The target was a bacterial acyl carrier protein, a small, acidic protein that carries growing chains during fatty acid synthesis. Its binding site centred on a helical stretch from Ser35 to Glu47, where hydrophobic Leu36, Val39, Val42 and Met43 lay among polar and acidic side chains. Glu13 and the largely loop segment from Asp50 to Glu57 flanked this stretch.

Target sequence: MIFEKVREILAKELNIPADEITMDSNFSDDLGIDSLDLVQLVMELEEAFDITIDDAESIKTVKDAVNYVEAKTA

The binder was a nanobody, numbered here sequentially along its chain rather than by an antibody scheme.

Starting design: EVQLVESGGGLVQPGGSLRLSCAASGFTSEDSADSWVRQAPGKGLEWVSYIRIRTGTINYADSVKGRFTISRDNSKNTLYLQMNSLRAEDTASYYCARLPGFGSGEDVWGQGTLVTVSS

A model of the two together, with the target as the first chain:
């Protein structure tokens, strides 16, 4: 499942508990991701799913990331 | 060892243009993004634009889309930012940075170049 992979990536790379990550989690407000962390997260998503992300500004929540990946892998 | 040196900042009137350069020395990691990041007075860091070295994929912050163009000359190992239609809110110190992917290494930062947009 895409959500489960995204959650695994966030938990591992940001060193936060996976069970604190939900589809509604906001990267900045809830997970403490700053502007530069977002760039690095986007790069990791590209690698993990073998996709190209050209609208990084649209990715604000975990749900946004999952939806973007689903759209690019469908 | 990678070193980054910015140039091209200065004072410009609103509506004007500037081109920033960032010369890199050392090897290039294909897992990284070359990026421009800015810090307005009294504010935190804000990414402006980046280009993935491996894929060439480019992203812009919404605040600069349509006005700024990032490019890279691989033969010169140099990153550029063409800034057009400058506004007062673009006033900031502009840094180039080579940002690795998660777990791939450490960030490399330049010293910054000041851009002041004022009439």
């Amino acid at each position: 499942m895409i959500f489960e992979k995204v959650r695994e990536i966030l938990a591992k790379e940001l060193n936060i508990p996976a069970d604190e990550i939900t589809m509604d989690s906001n990267f900045s407000d809830d997970l403490g991701i700053d502007s530069l962390d977002l760039v690095q997260l986007v790069m990791e998503l590209e690698e993990a799913f073998d996709i190209t992300i050209d609208d990084a500004e649209s990715i604000k929540t975990v749900k946004d990331a999952v939806n973007y990946v689903e759209a690019k892998t469908a | 060892e990678v070193q980054l040196v910015e140039s091209g900042g200065g004072l410009v009137q609103p509506g004007g243009s500037l081109r920033l350069s960032c010369a890199a020395s050392g090897f290039t990691s294909e897992d990284s993004a070359d990026s421009w990041v800015r810090q307005a007075p009294g504010k935190g860091l804000e990414w402006v634009s980046y280009i993935r070295i491996r894929t060439g994929t480019i992203n812009y912050a919404d605040s600069v889309k349509g006005r700024f163009t990032i490019s890279r000359d691989n033969s010169k190992n140099t990153l550029y930012l063409q800034m057009n239609s400058l506004r007062a809110e673009d006033t900031a110190s502009y840094y180039c940075a080579r940002l690795p992917g998660f777990g791939s290494g450490e960030d490399v930062w330049g010293q910054g170049t000041l851009v002041t947009v004022s009439s």

All structures and binding outcomes were computed, not measured. Each trial added mutations to the template, the best design up to that point. Mutations always refer to the binder, as do residues not identified as the target's.

## Trial 1

Ile58His + Asn59Tyr changed neighbouring CDR2 residues. Ile58 had grazed target Asp54, while Asn59 had hydrogen-bonded to the target backbone at Ile53, Asp55 and Ala56.

The variant was predicted to bind far more weakly than the template. It could not be placed reliably on the target, possibly because a bulky ring could not reproduce the hydrogen bonding of a small amide.

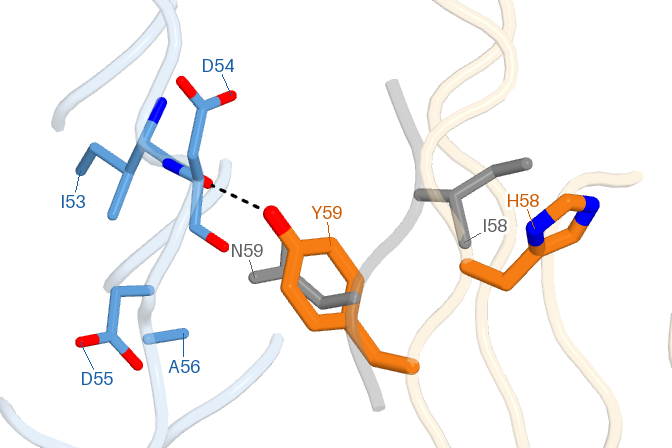
Ile58His + Asn59Tyr beside target Ile53 to Ala56, with old side chains gray, new ones orange and target residues blue. Throughout, dashed lines are the polar contacts of just the one model drawn; the description keeps to bonds found in a majority of the models.

## Trial 2

Ser32Val + Pro100Thr altered CDR1 and CDR3. Ser32 had brushed target Met43, and the backbone of Pro100 had hydrogen-bonded to target Gln40.

The modelled variant associated about as readily as the template, which was retained. Val32 remained peripheral and Thr100 kept the hydrogen bond, which, being made by the backbone, apparently did not require proline.

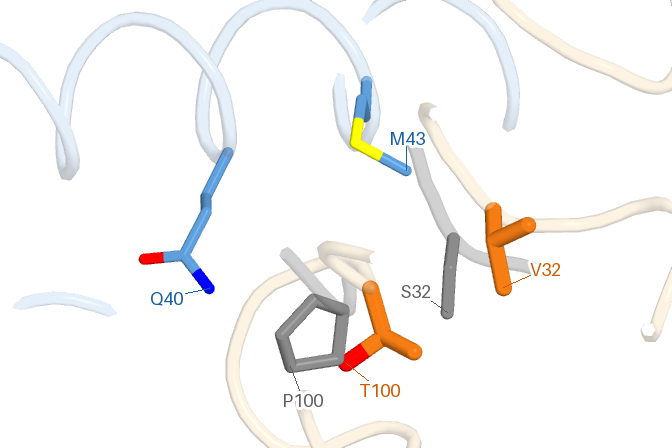
Ser32Val + Pro100Thr with target Gln40 and Met43.

## Trial 3

In Arg52Ser + Leu99Phe, the CDR2 arginine had lain against target Met43, hydrogen-bonded to its backbone and formed salt bridges with target Glu46 and Glu47. Leu99, in CDR3, had only skimmed target Leu36, Val39 and Met43.

These mutations weakened the predicted interaction. Phe99 pressed against target Leu36 and Met43, but Ser52 scarcely reached target Glu46. Serine was probably too short to cover the helix, although the new ring may also have been unfavourable.

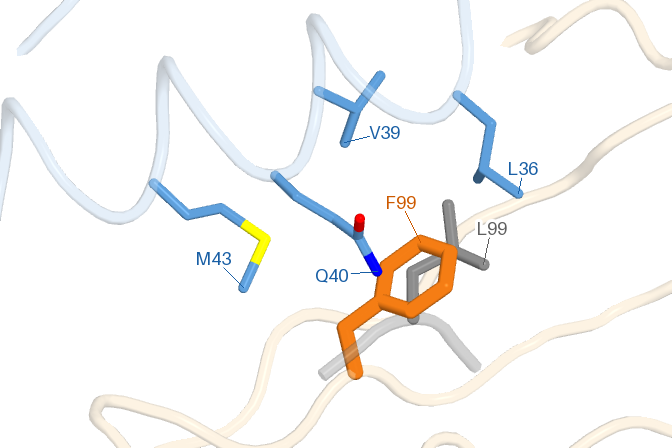
Leu99Phe with target Leu36, Val39, Gln40 and Met43.

## Trial 4

Arg52Tyr + Arg54Lys replaced two CDR2 arginines. Both had formed salt bridges with target Glu47, and Arg52 had also engaged target Met43 and Glu46.

The binder was expected to hold the target about as well as the template, which stayed in place. Tyr52 covered target Met43 and Glu46 and hydrogen-bonded to target Glu47, while Lys54 preserved its salt bridge. Position 52 therefore seemed not to need a positive charge.

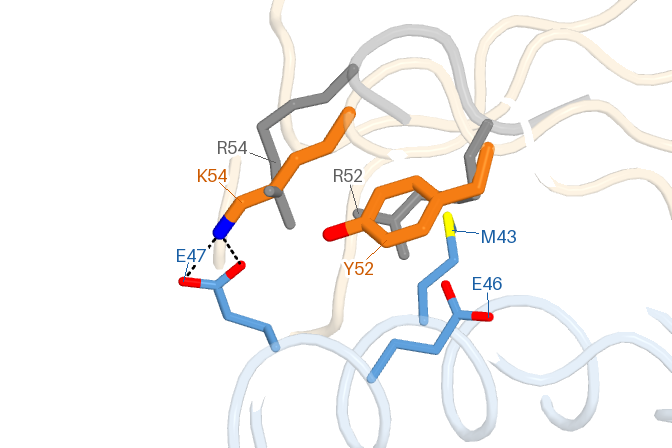
Arg52Tyr + Arg54Lys with target Met43, Glu46 and Glu47.

## Trial 5

Tyr50Phe + Arg52Ile + Gly101Leu made CDR2 and CDR3 more hydrophobic. Tyr50 had rested on target Val39, Arg52 had engaged target Met43, Glu46 and Glu47, and Gly101 had hardly touched target Met43.

Predicted binding rose greatly, and this variant became the template. Phe50 reached target Val42 as well as Val39, Ile52 lay against target Met43 and Glu46, and Leu101 covered target Met43 and Glu44. Thr55 and Thr57 gained hydrogen bonds to target Glu46. Together, fuller burial of the helix and these new bonds probably outweighed the lost salt bridges.

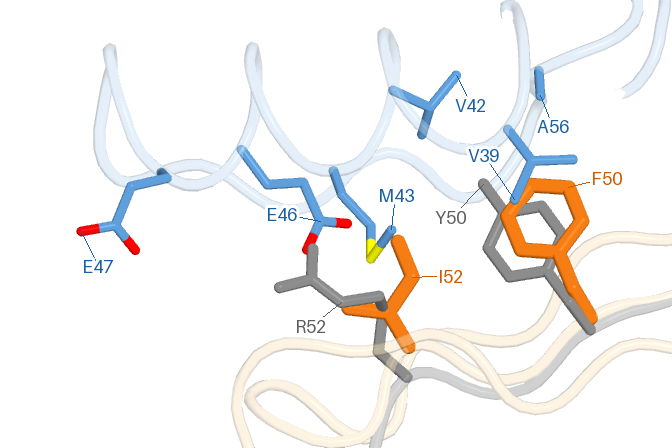
Tyr50Phe + Arg52Ile with target Val39, Val42, Met43, Glu46, Glu47 and Ala56.

## Trial 6

Ile52His + Asn59Arg exchanged the isoleucine lying on target Met43 and Glu46, and the asparagine bonded to the target backbone.

Computed binding was far weaker than the template's, and no dependable pose emerged. Although the target was acidic, arginine may have been too long to replace Asn59. Histidine may also have suited the hydrophobic patch poorly.

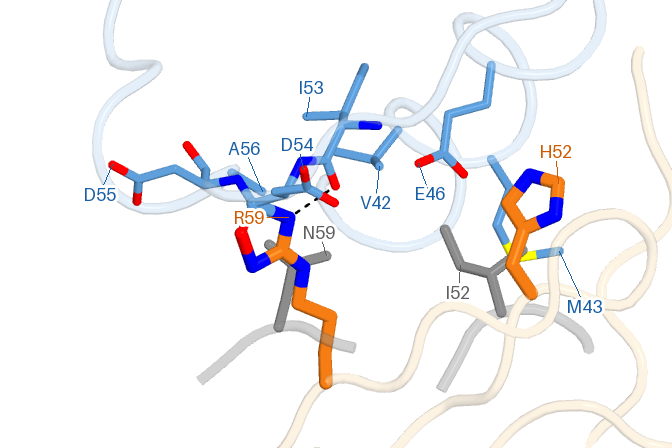
Ile52His + Asn59Arg with target Val42, Met43, Glu46 and Ile53 to Ala56.

## Trial 7

Ser35Tyr + Phe102Ile enlarged a CDR1 residue that had grazed target Val39 and removed a CDR3 ring that had contacted target Glu13, Leu14, Gln40 and Glu44.

The modelled variant associated less readily than the template. Tyr35 reached target Leu36, and Ile102 gained a backbone hydrogen bond to target Glu44 but lost target Leu14. The hydrogen bonds from Thr57 to target Glu46 and from Pro100 to target Gln40 also disappeared, which may have accounted for the decline.

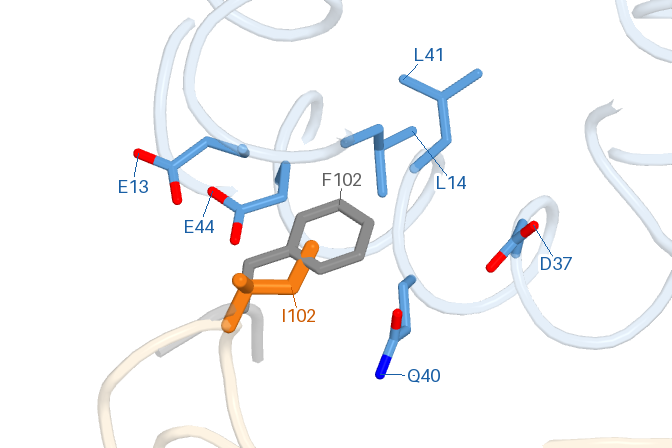
Phe102Ile with target Glu13, Leu14, Gln40, Glu44 and nearby residues.

## Trial 8

Ser32Tyr + Thr57Ser involved a serine at the fringe of target Met43 and a CDR2 threonine that had hydrogen-bonded to target Glu46 while touching target Ile53 and Asp54.

The pair strengthened the predicted interaction and was carried into the template. Tyr32 stayed peripheral, and Ser57 kept the hydrogen bond but shed the other contacts. Arg54 gained a hydrogen bond to the backbone of target Glu46, and Thr55 settled against the same residue, suggesting that CDR2 now fitted more closely.

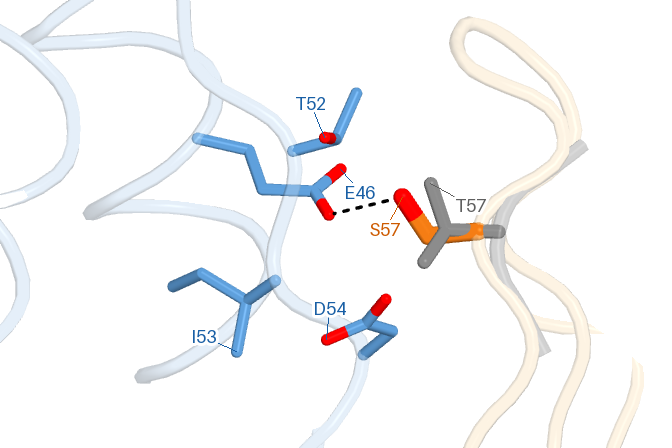
Thr57Ser with target Glu46, Thr52, Ile53 and Asp54.

## Trial 9

Tyr32Gln + Ile52Leu + Phe102Leu changed all three CDRs. Tyr32 had brushed target Met43, Ile52 had covered target Val42, Met43 and Glu46, and Phe102 had spanned target Glu13, Leu14, Asp37, Gln40 and Glu44.

This binder was expected to hold the target less well than the template. Gln32 remained marginal, Leu52 lost target Val42, and Leu102 lost target Asp37. Shape evidently could matter even among hydrophobic side chains.

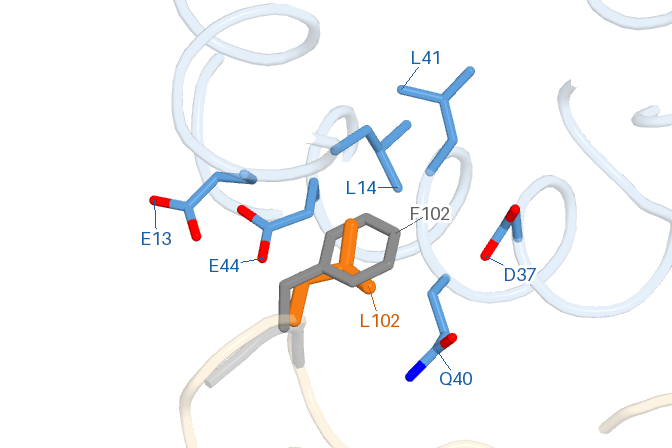
Phe102Leu with target Glu13, Leu14, Asp37, Gln40, Leu41 and Glu44.

## Trial 10

Asp31Gln + Phe50Arg + Ser57Pro replaced a CDR1 residue barely reaching target Met43, the ring on target Val39 and Val42, and the hydroxyl bonded to target Glu46.

Predicted binding fell steeply, and the complex could not be modelled with confidence. Arginine would have placed a charge against the target valines, and proline could not donate a hydrogen bond. Either might have disrupted docking.

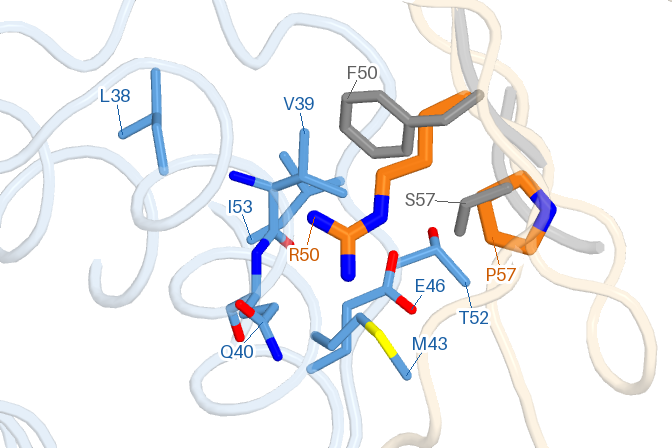
Phe50Arg + Ser57Pro laid onto the template's pose, near target Val39, Met43 and Glu46.

## Trial 11

Asp31Glu + Asn59Val lengthened the peripheral acid near target Met43 and removed the amide bonded to the target backbone at Ile53, Asp55 and Ala56.

The variant was predicted to bind far more weakly. Glu31 remained peripheral, while Val59 still touched target Asp54 and Ala56 but made none of the hydrogen bonds. Together with the tyrosine and arginine variants, this suggested that position 59 needed both compact size and polarity.

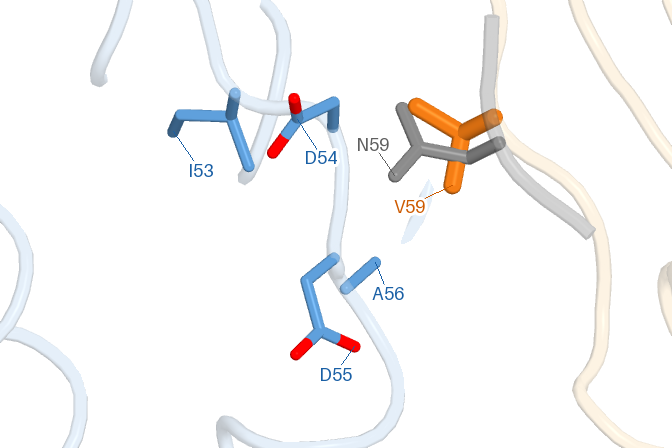
Asn59Val with target Ile53 to Ala56.

## Trial 12

Asp31Phe + Leu99Tyr introduced aromatic rings where Asp31 had skimmed target Met43 and Leu99 had rested on target Val39.

The modelled variant associated much less readily than the template. Phe31 only grazed target Glu47, and Tyr99 met target Gln40 and Met43. The binder shifted, and framework Trp47 lost its backbone hydrogen bond to target Ser35. A ring at position 99, as in trial 3, may have been too bulky.

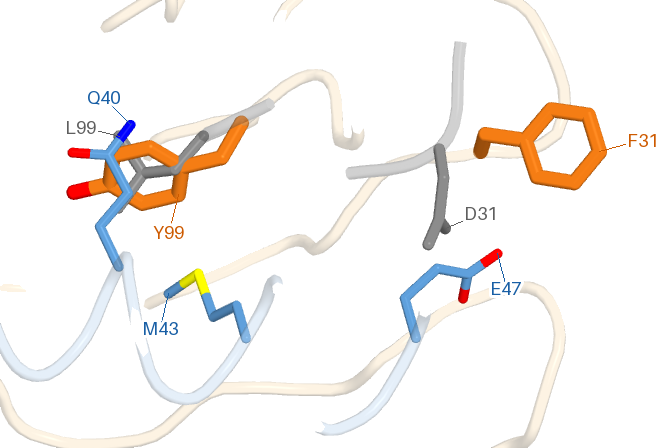
Asp31Phe + Leu99Tyr with target Gln40, Met43 and Glu47, the old binder laid onto the new pose.

## Trial 13

Phe50Tyr + Ser57Arg added a hydroxyl to the ring on target Val39 and Val42 and replaced the serine bonded to target Glu46.

These mutations greatly weakened the predicted interaction. Tyr50 left target Val42 and hydrogen-bonded to target Glu46, while Arg57 formed salt bridges with target Glu47 and Asp50. However, the pose moved and Trp47 lost target Ser35 and Ala56. The new polar contacts apparently came at the expense of the overall fit.

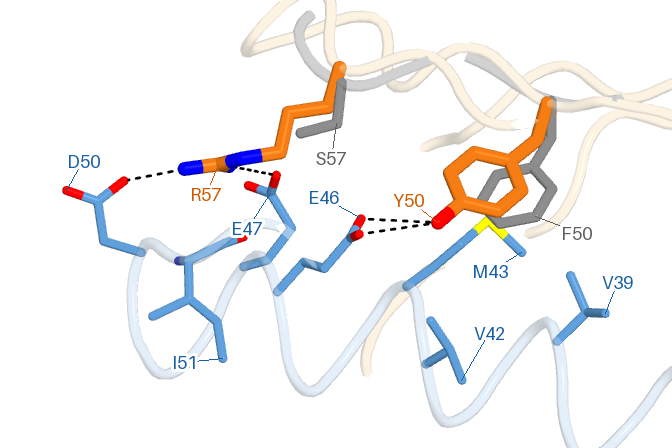
Phe50Tyr + Ser57Arg with target Val39, Val42, Glu46, Glu47 and Asp50, the old binder laid onto the new pose.

## Trial 14

In Tyr32Leu + Arg54Gly + Phe102Tyr, Tyr32 had been marginal, and Arg54 had bonded to target Glu47 and the backbone of target Glu46. Phe102 had covered the patch around target Glu13 and Glu44.

The binder was expected to hold the target less well than the template. Leu32 stayed marginal, Gly54 made no lasting contact, and Tyr102 lost target Leu14, Asp37 and Gln40. The missing salt bridge and the reduced CDR3 coverage were both plausible causes.

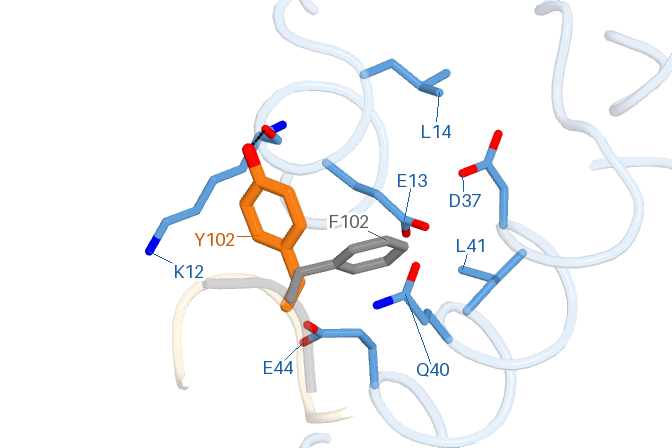
Phe102Tyr with target Glu13, Leu14, Asp37, Gln40, Glu44 and nearby residues.

## Trial 15

Leu99Glu + Phe102His made CDR3 more polar. Leu99 had touched target Val39, and Phe102 had lain across the patch containing target Glu13 and Glu44.

Predicted binding improved, and the variant became the template. His102 covered less surface but added hydrogen bonds to both target glutamates, which probably suited this acidic patch. Glu99 lay against target Leu36 and Val39, contacts that did not explain why a charge was accepted there.

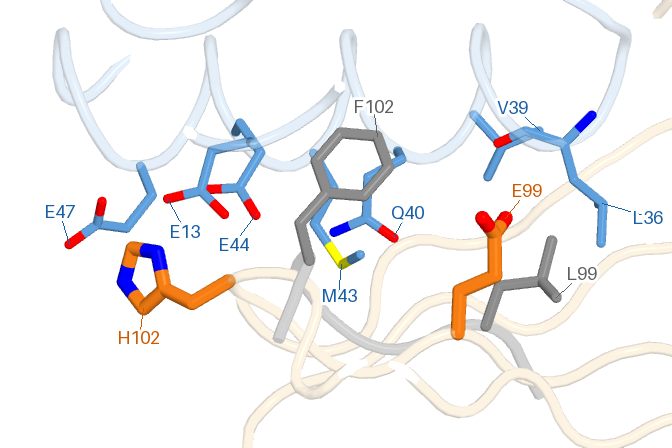
Leu99Glu + Phe102His with target Glu13, Leu36, Val39 and Glu44 among the surrounding residues.

## Trial 16

Phe50Tyr + Ile52Arg + Glu99Leu restored three starting residues. Phe50 had contacted target Val39, Val42 and Ala56, Ile52 had covered target Val42, Met43 and Glu46, and Glu99 had touched target Leu36 and Val39.

Computed binding was far weaker than the template's. Arg52 regained its salt bridges with target Glu46 and Glu47, but neither it nor Tyr50 reached target Val42, and Leu99 lost target Leu36. Charge pairing again seemed a poor substitute for close packing.

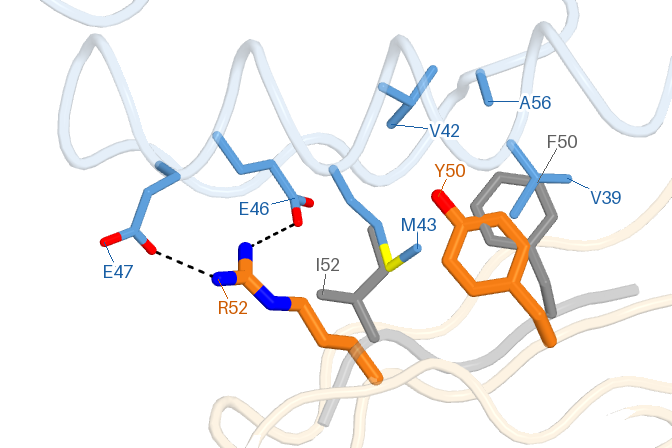
Phe50Tyr + Ile52Arg with target Val39, Val42, Met43, Glu46, Glu47 and Ala56.

## The resulting design

The best design came from trial 15 and carried Ser32Tyr + Tyr50Phe + Arg52Ile + Thr57Ser + Leu99Glu + Gly101Leu + Phe102His. It had a confidently modelled interface and was predicted to bind far better than the starting design.

Final design: EVQLVESGGGLVQPGGSLRLSCAASGFTSEDYADSWVRQAPGKGLEWVSFIIIRTGSINYADSVKGRFTISRDNSKNTLYLQMNSLRAEDTASYYCAREPLHGSGEDVWGQGTLVTVSS

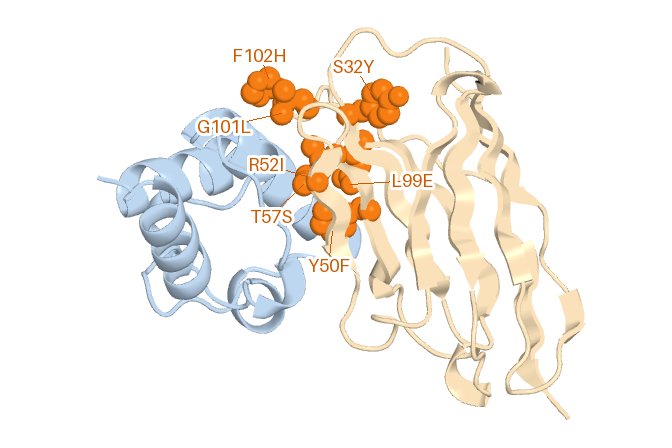
The final complex, with the target pale blue, the binder pale orange and the changed side chains as orange spheres.

No mutation was tested alone, so individual preferences remained inferences. The predictions favoured hydrophobic cover for target Val39, Val42 and Met43, supplied by Phe50, Ile52 and Leu101, with framework Trp47 seated against target Ser35. Around this core they favoured well-placed polar groups: Asn59 for the target loop backbone, small hydroxyl residues at 55 and 57 for target Glu46, a basic residue at 54 near target Glu47 and Asp50, and His102 for target Glu13 and Glu44.

Positions 31 and 32 contributed little direct contact. The predictions argued against replacing Asn59, placing aromatic rings at 99, or introducing arginine at 50, 52 or 57 merely because the target was acidic.